The target is arsenate reductase from Alphaproteobacteria.

Target sequence: MEYSLIYYPKCSTCVKGLALLHEHGMKPQLINYMTEGLSETQIAQIGRMIGSVRAIIREKTAIEKGVELDQSDDALIAAIVSDLSLLQRPILIKVDEAIVGRPIEAMLALK

Starting nanobody, numbered sequentially rather than by an antibody scheme: QVQLVESGGGLVQAGGSLRLSCAASGRTSSLNASGWFRQAPGKEREFVAAIIWNIGFTYYADSVKGRFTISRDNAKNTVYLQMNSLKPEDTAVYYCAARTDPYGEQRRPEDYDYWGQGTQVTVSS

Here is the predicted structure of the unmutated complex.
């Protein structure tokens, strides 16, 4: 098992993204982060693998909830841990590389 | 196809430490996650900790956070549970479990395919 997918089953992009991965013979471990949770350490790791903590935030959701986007990485990570609905999804992880699946085809770069 | 063998249980005084081991053998390349569950007499089996093999993400029950640490040795196909600051309430049979289904959830015992026979941990006051 060489892939993991940060995934929310009620997110249509996640559902479509998983179907695309299956079509390409990829079968990731699903991490339903809304029910299983993610720690600050795990969120920080994802940010480092992508190269940006800002890139893993759902900007519209953050604005709706009054979260300042120009905060430090540590503050943004803490905000995401406090409210996992702020986390952008899906995110495909292969060992120590990660990519946000927006658009879903971007994840095929990790095949 | 996969066999799990626990070791490291025993009797310890409150405040002490134990380290449990779970050695996996057989078709271990198919394993996605491993975990520890425990069952005290008259209670349901409860989640303790889990680890996802490929990325090393760990999960803990609230009752053990900060006291227990799950870890893995990929070369030996072995998962460990370091238990510190043990309390009488931690007394239980501890079961190692492993899952091949990539869609399984870490905290749900019904999502695990393979189970060890259990090792007794007894914490005296």
């Amino acid at each position: 098992m060489e892939y993991s997918l940060i995934y929310y089953p009620k997110c249509s992009t996640c559902v479509k993204g998983l179907a695309l991965l299956h079509e390409h013979g990829m079968k990731p471990q699903l991490i339903n982060y809304m029910t299983e949770g993610l720690s600050e350490t795990q969120i920080a790791q994802i940010g480092r693998m992508i190269g940006s903590v800002r890139a893993i935030i759902r900007e519209k959701t953050a604005i709706e909830k009054g979260v300042e986007l120009d905060q430090s990485d540590d503050a943004l990570i803490a905000a995401i841990v406090s409210d996992l609905s702020l986390l952008q999804r899906p995110i495909l992880i292969k060992v120590d590389e990660a990519i946000v699946g927006r658009p879903i085809e971007a994840m095929l770069a990790l095949k | 196809q996969v066999q799990l063998v626990e070791s490291g249980g025993g009797l310890v005084q409150a405040g002490g430490s134990l380290r449990l081991s779970c050695a996996a053998s057989g078709r271990t390349s198919s394993l996605n996650a491993s975990g520890w569950f425990r069952q005290a007499p008259g209670k349901e089996r409860e989640f303790v900790a889990a680890i996802i093999w490929n990325i090393g993400f760990t999960y803990y029950a609230d009752s053990v956070k900060g006291r227990f640490t799950i870890s893995r040795d990929n070369a030996k196909n072995t998962v460990y549970l370091q238990m510190n600051s043990l309390k009488p309430e931690d007394t239980a049979v501890y079961y190692c479990a492993a899952r091949t289904d990539p869609y399984g959830e870490q905290r749900r015992p019904e999502d695990y395919d393979y189970w060890g026979q259990g090792t007794q941990v007894t914490v005296s006051s």

All structures and binding outcomes here were computed, not measured.

## Design 1: F57Q, P102T

In the starting nanobody, the first parent, F57 in CDR2 rested against target I31, L38, Q42 and I46. P102 in CDR3 touched target K27 and made backbone hydrogen bonds to Q29 and L30. The design came out far behind in the prediction, with no reliable pose. Glutamine probably suited that largely hydrophobic patch poorly, though losing the rigid proline may also have mattered.

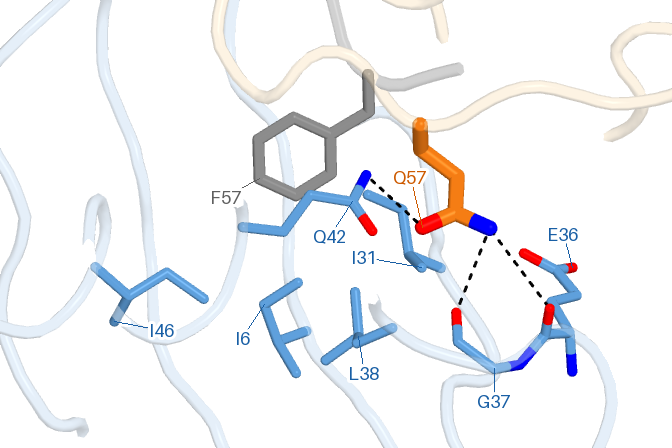
F57Q near target I31, L38, Q42 and I46, with the old side chain gray, the new one orange and target residues blue. Here and below, any dashes link polar atoms that lie close in one sampled model; some don't hold up in repeat predictions, and the text doesn't count them.

## Design 2: Y59I, D101Q, R107Q

Binder Y59 lay against target E36, D101 grazed target Q29, and R107 hydrogen-bonded to the E36 backbone. Computed binding stayed about level, so the parent remained. I59 still touched E36, Q101 had no lasting contact, and Q107 bonded to the target T35 backbone. Binder N54 lost its hydrogen bonds while E105 and Q106 gained some, so gains and losses may have cancelled.

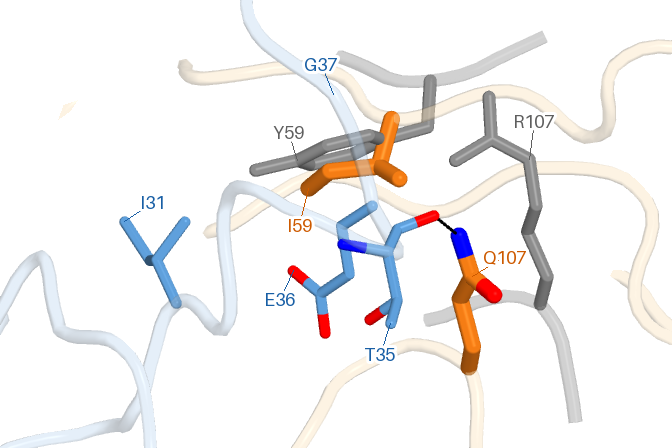
R107Q and Y59I beside target T35 and E36.

## Design 3: P102N, E105P

P102 held the backbone of target L30, while binder E105 only brushed target E36. This pair came out behind in the prediction and could not be placed with confidence. Moving a proline along CDR3 changes where the loop can bend, which may have disturbed the pairing with L30.

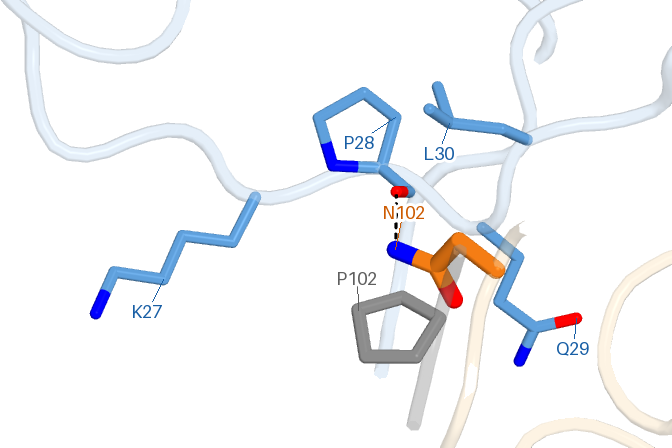
P102N next to target K27, Q29 and L30.

## Design 4: F57I, D101N, E105R

F57 covered the patch around target I31 and I46, whereas binder D101 and E105 were peripheral. Computed binding went down sharply, and no dependable pose emerged. Isoleucine is hydrophobic but may not cover what a flat ring does. The CDR3 charge changes could equally have been responsible.

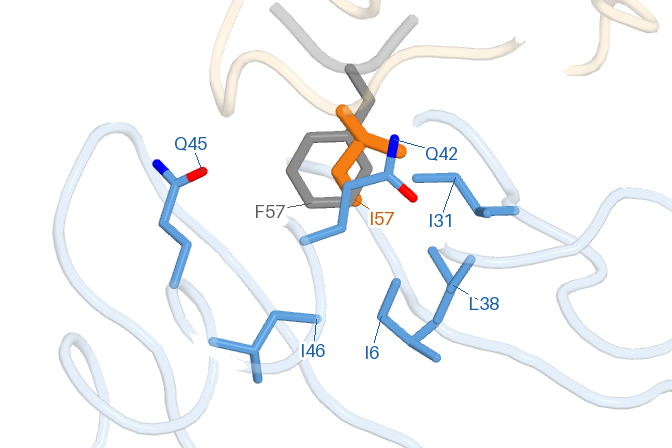
F57I facing target I31, L38 and I46.

## Design 5: N32G

Binder N32, in CDR1, leaned on target M1. With this single replacement the design came out far ahead in the prediction and became the parent. G32 itself hardly touched the target, but binder S29 and L31 now formed backbone-to-backbone hydrogen bonds with M1, and N54 switched from the target M1 and Y3 backbones to that of E2. Glycine's small size and flexibility probably let CDR1 settle against the target's N-terminus.

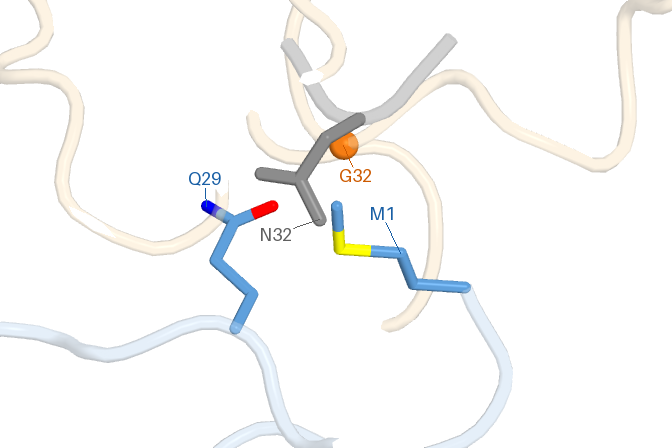
N32G with target M1 and Q29.

## Design 6: Y103E, Q106R, P109L

In CDR3, Y103 sat against target L30, Q106 hydrogen-bonded to target E36, and P109 had no regular partner. Computed binding went up, and all three replacements were carried forward. R106 formed a salt bridge with E36 and reached the L30 backbone, E103 still touched L30, and L109 stayed clear. Binder I55 also gained a backbone bond to target Q45. The charge pairing is the likeliest explanation, although it was not tested alone.

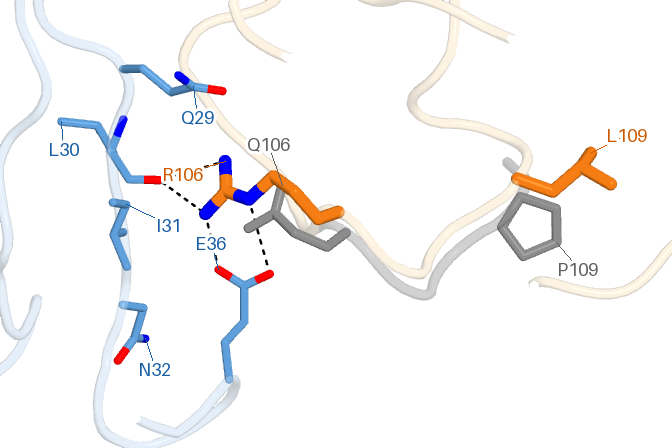
Q106R and P109L, with target L30, I31 and E36.

## Design 7: S29D

Binder S29 bonded to target M1 from backbone to backbone. Computed binding hardly moved, and the parent was kept. D29 made the same bond, suggesting that the side chain mattered little.

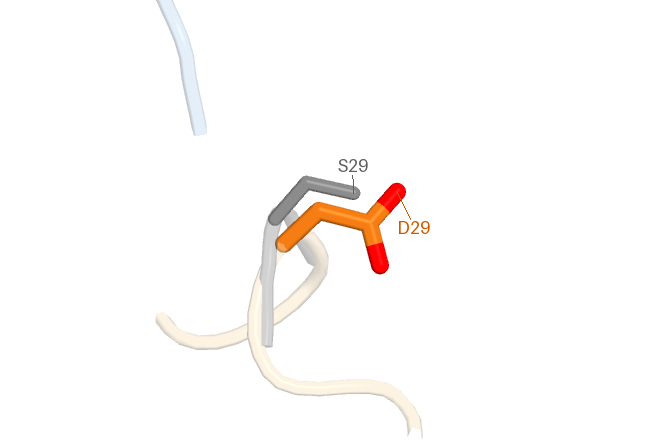
S29D, with no target residue near enough to draw.

## Design 8: S29G

This replacement removed the side chain of the same serine, whose backbone held target M1. The design came out about even in the prediction and was not adopted. G29 preserved the bond too, as expected of a main-chain contact.

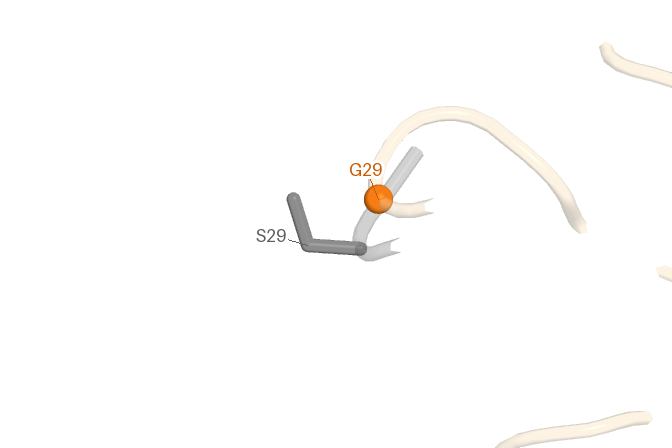
S29G, without any target residue in drawing range.

## Design 9: E105I, R106P, R108T

Binder E105 lay against target E36, R106 bridged E36 and the target L30 backbone, and R108 had no stable contact. The result was a large drop in computed binding. P106 merely rested on E36, I105 grazed it, and T108 stayed away. Proline has neither a charge nor a backbone NH, so it probably could not stand in for arginine.

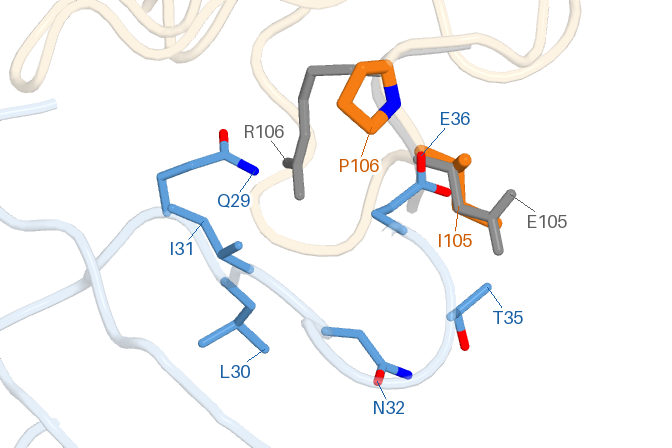
R106P and E105I near target L30, T35 and E36.

## Design 10: S30A, N54D, R106N

Binder S30 brushed target M1, N54 hydrogen-bonded to target S4 and the E2 backbone, and R106 paired with target E36. In the prediction, this design fell far behind. A30 still brushed M1, but D54 kept only the S4 bond, and N106 bonded to E36 without a salt bridge or the link to target L30. Aspartate cannot donate a side-chain hydrogen bond, and asparagine is short and neutral, so either could have hurt.

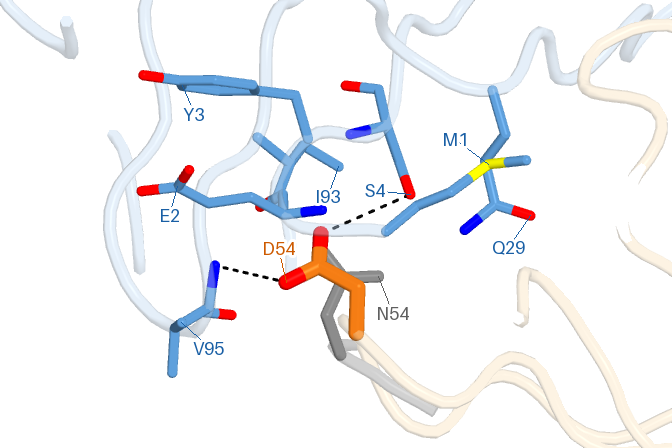
N54D beside target E2, Y3 and S4.

## Design 11: A33M, T100M, R107T

All three binder residues made only glancing contacts: A33 with target Q29, T100 with M1 and R107 with E36. Computed binding went down steeply, leaving no trustworthy pose. Such light contacts do not explain the loss, though the methionines may have been too bulky.

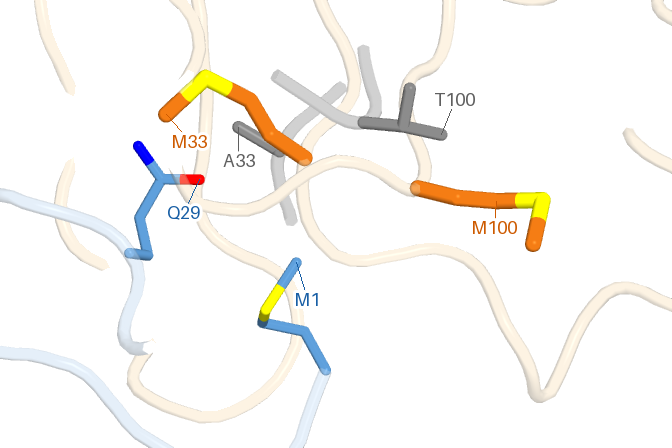
A33M and T100M near target M1 and Q29.

## Design 12: N54W, I55L, E103I

Binder N54 bonded to target E2 and S4, I55 nestled against target S4 and I93, and E103 touched target L30. The design finished far behind in the prediction, with its placement uncertain. Tryptophan may have crowded a site suited to a small polar group, but the other replacements cannot be cleared.

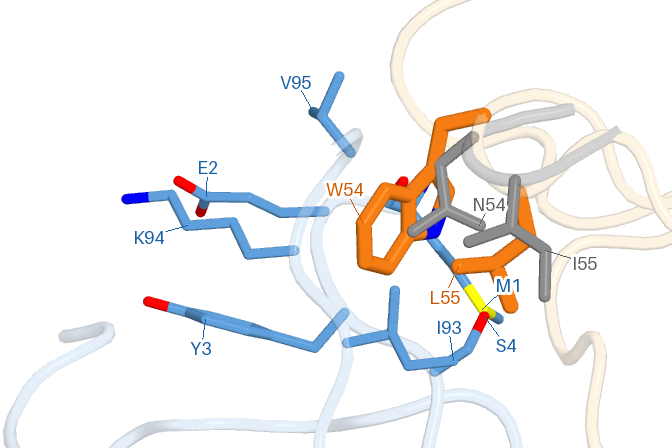
N54W and I55L overlaid on the parent's pose, near target E2, S4 and I93.

## Design 13: L31Q, R99I, R106Y

Binder L31 held the backbone of target M1, R99 grazed target Q29, and R106 made its salt bridge to target E36. Here computed binding dropped a long way. Q31 moved to target K27 and Q29, binder S29 also let go of M1, and I99 had no steady partner. Y106 touched target Q29, L30, I31 and E36, but that broad contact apparently could not offset losing the charge pair and the CDR1 anchor.

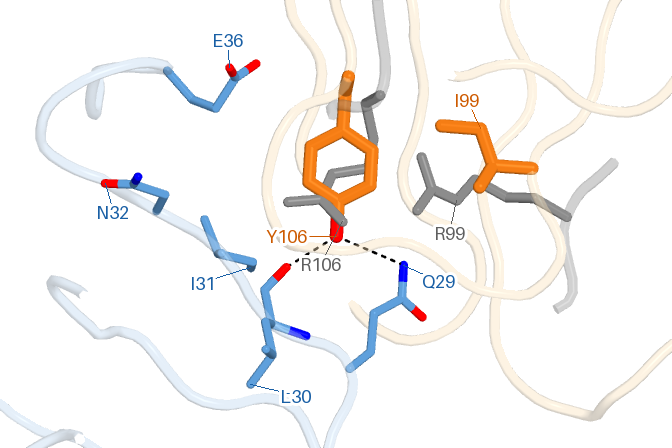
R106Y and R99I with target Q29, L30, I31 and E36.

## Design 14: G104R, R107K

Binder G104 skimmed target L30 and E36, and R107 skimmed E36. The prediction put this design far behind and gave no convincing pose. Lysine preserved the charge, so the glycine replacement is the stronger suspect: the loop may have needed its flexibility or lacked room for arginine.

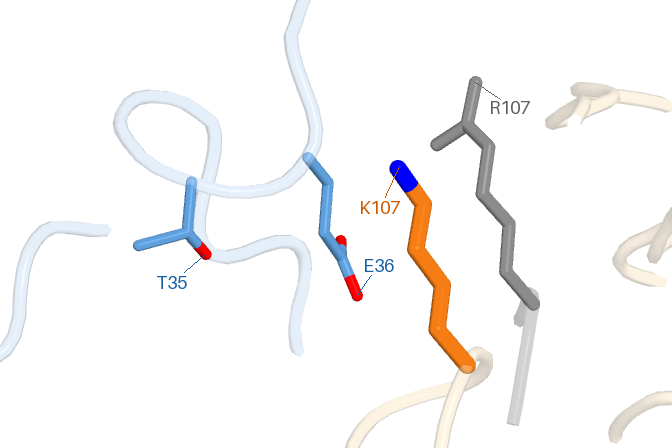
R107K next to target T35 and E36.

## Design 15: R99Q, E105Q

Binder R99 lightly touched target Q29, and E105 lay against target E36. Computed binding went up, making this the new parent. Both glutamines made only faint contacts, Q99 with Q29 and Q105 with target T35 and E36, while binder F57 regained contact with target I31. Removing a negative charge beside E36 plausibly eased repulsion, but the two replacements were not separated.

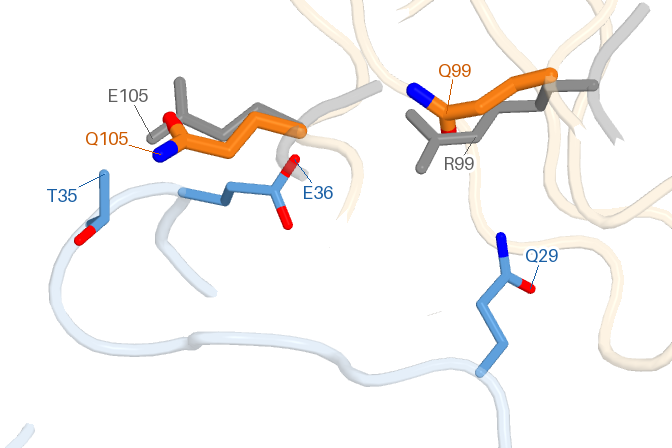
E105Q and R99Q near target Q29, T35 and E36.

## Design 16: A33E

Binder A33 was just within reach of target Q29. This lone replacement left the design far behind in the prediction. E33 gained a hydrogen bond to Q29, while binder R106 lost its backbone bond to target E36. Fitting a larger, charged group here probably cost more than the new bond returned.

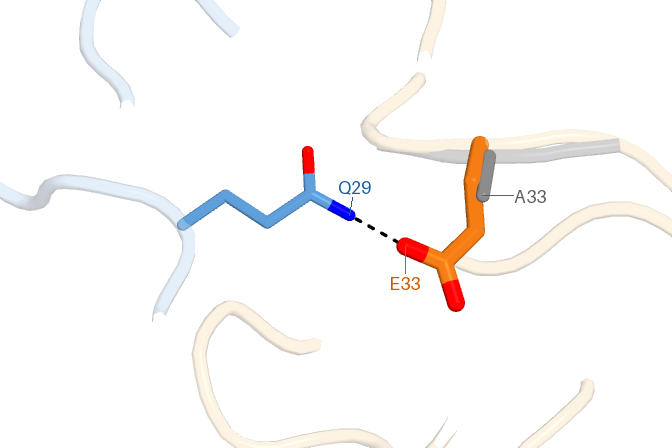
A33E beside target Q29.

## Design 17: A33S, I52R, Q105R

Binder A33 grazed target Q29, I52 rested on target I31, and Q105 brushed target T35 and E36. Computed binding went down by a wide margin. S33 and R52 both bonded to Q29, R52 formed a salt bridge with E36, and R105 lost touch. Meanwhile, binder F57, T58 and R106 lost their contacts with target L38, Q42 and L30, respectively. The long arginine at 52 may have displaced its neighbors.

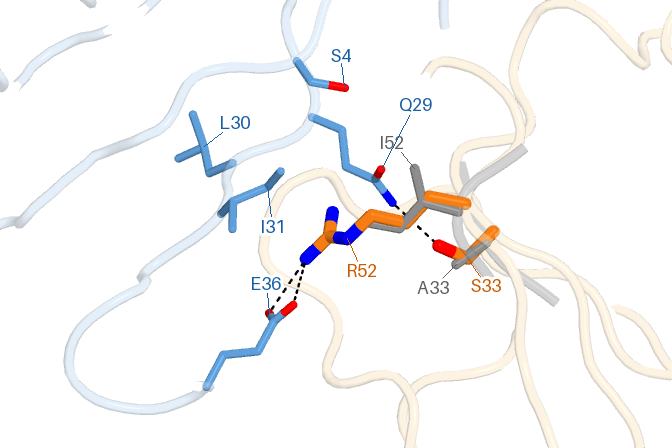
I52R and A33S with target Q29, I31 and E36.

## Design 18: I52L, T100N, R107G

Binder I52 sat on target I31, T100 barely reached target M1, and R107 bonded to the target E36 backbone. The design came out behind in the prediction. L52 touched target Q29 as well as I31, N100 still grazed M1, and G107 made no lasting contact. Losing the bond from 107 may have contributed, as may leucine's different shape.

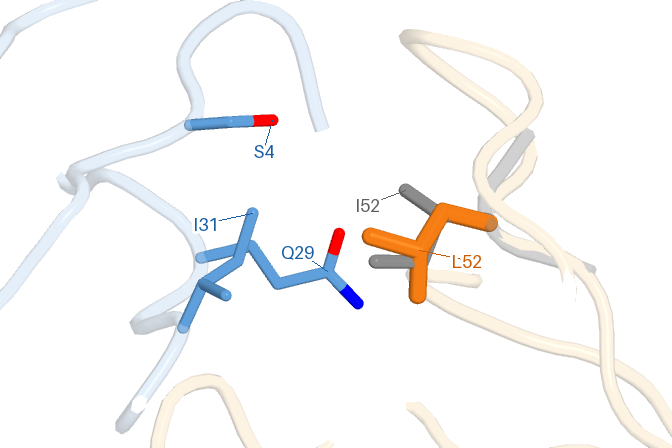
I52L near target Q29 and I31.

## Design 19: I55V, F57G, R106D

Binder I55 touched target S4 and I93, F57 covered the patch around target I46, and R106 paired with target E36. There was a steep fall in computed binding, with no credible pose. The replacements stripped away hydrophobic surface and put a negative charge where the E36 partner had been, and both effects were probably unfavorable.

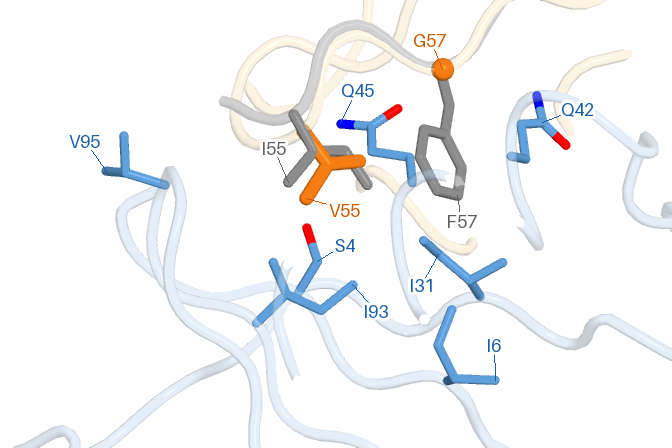
F57G and I55V superimposed on the parent's pose, near target I31, Q42 and I93.

## What the predictions favor

The best was design 15, carrying N32G, R99Q, Y103E, E105Q, Q106R and P109L. It came out far ahead of the starting nanobody in the prediction, with a confidently modelled interface.

Final sequence: QVQLVESGGGLVQAGGSLRLSCAASGRTSSLGASGWFRQAPGKEREFVAAIIWNIGFTYYADSVKGRFTISRDNAKNTVYLQMNSLKPEDTAVYYCAAQTDPEGQRRRLEDYDYWGQGTQVTVSS

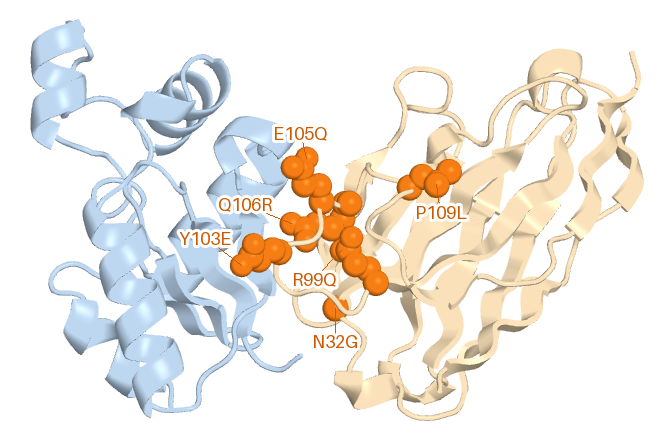
The final complex, with the target pale blue, the binder pale orange and side chains that differ from the start as orange spheres.

In CDR1, the predictions favored glycine at 32, the only single replacement that raised computed binding, apparently by letting the backbone at 29 and 31 pair with target M1. Position 29 accepted serine, aspartate or glycine, while 33 did best as alanine.

In CDR2, they favored isoleucines at 52 and 55 against target I31 and I93, asparagine at 54 for target E2 and S4, and phenylalanine at 57 over target I31, L38, Q42 and I46. In CDR3, they favored proline at 102 beside target L30, glycine at 104, neutral glutamine at 105, and arginine at 106 spanning target E36 and the L30 backbone. These preferences came from combined replacements and are less certain.

The changes to avoid, by these predictions, were enlarging binder residue 33, giving up the ring at 57 or the positive charge at 106, and adding polar contacts at the expense of the existing fit.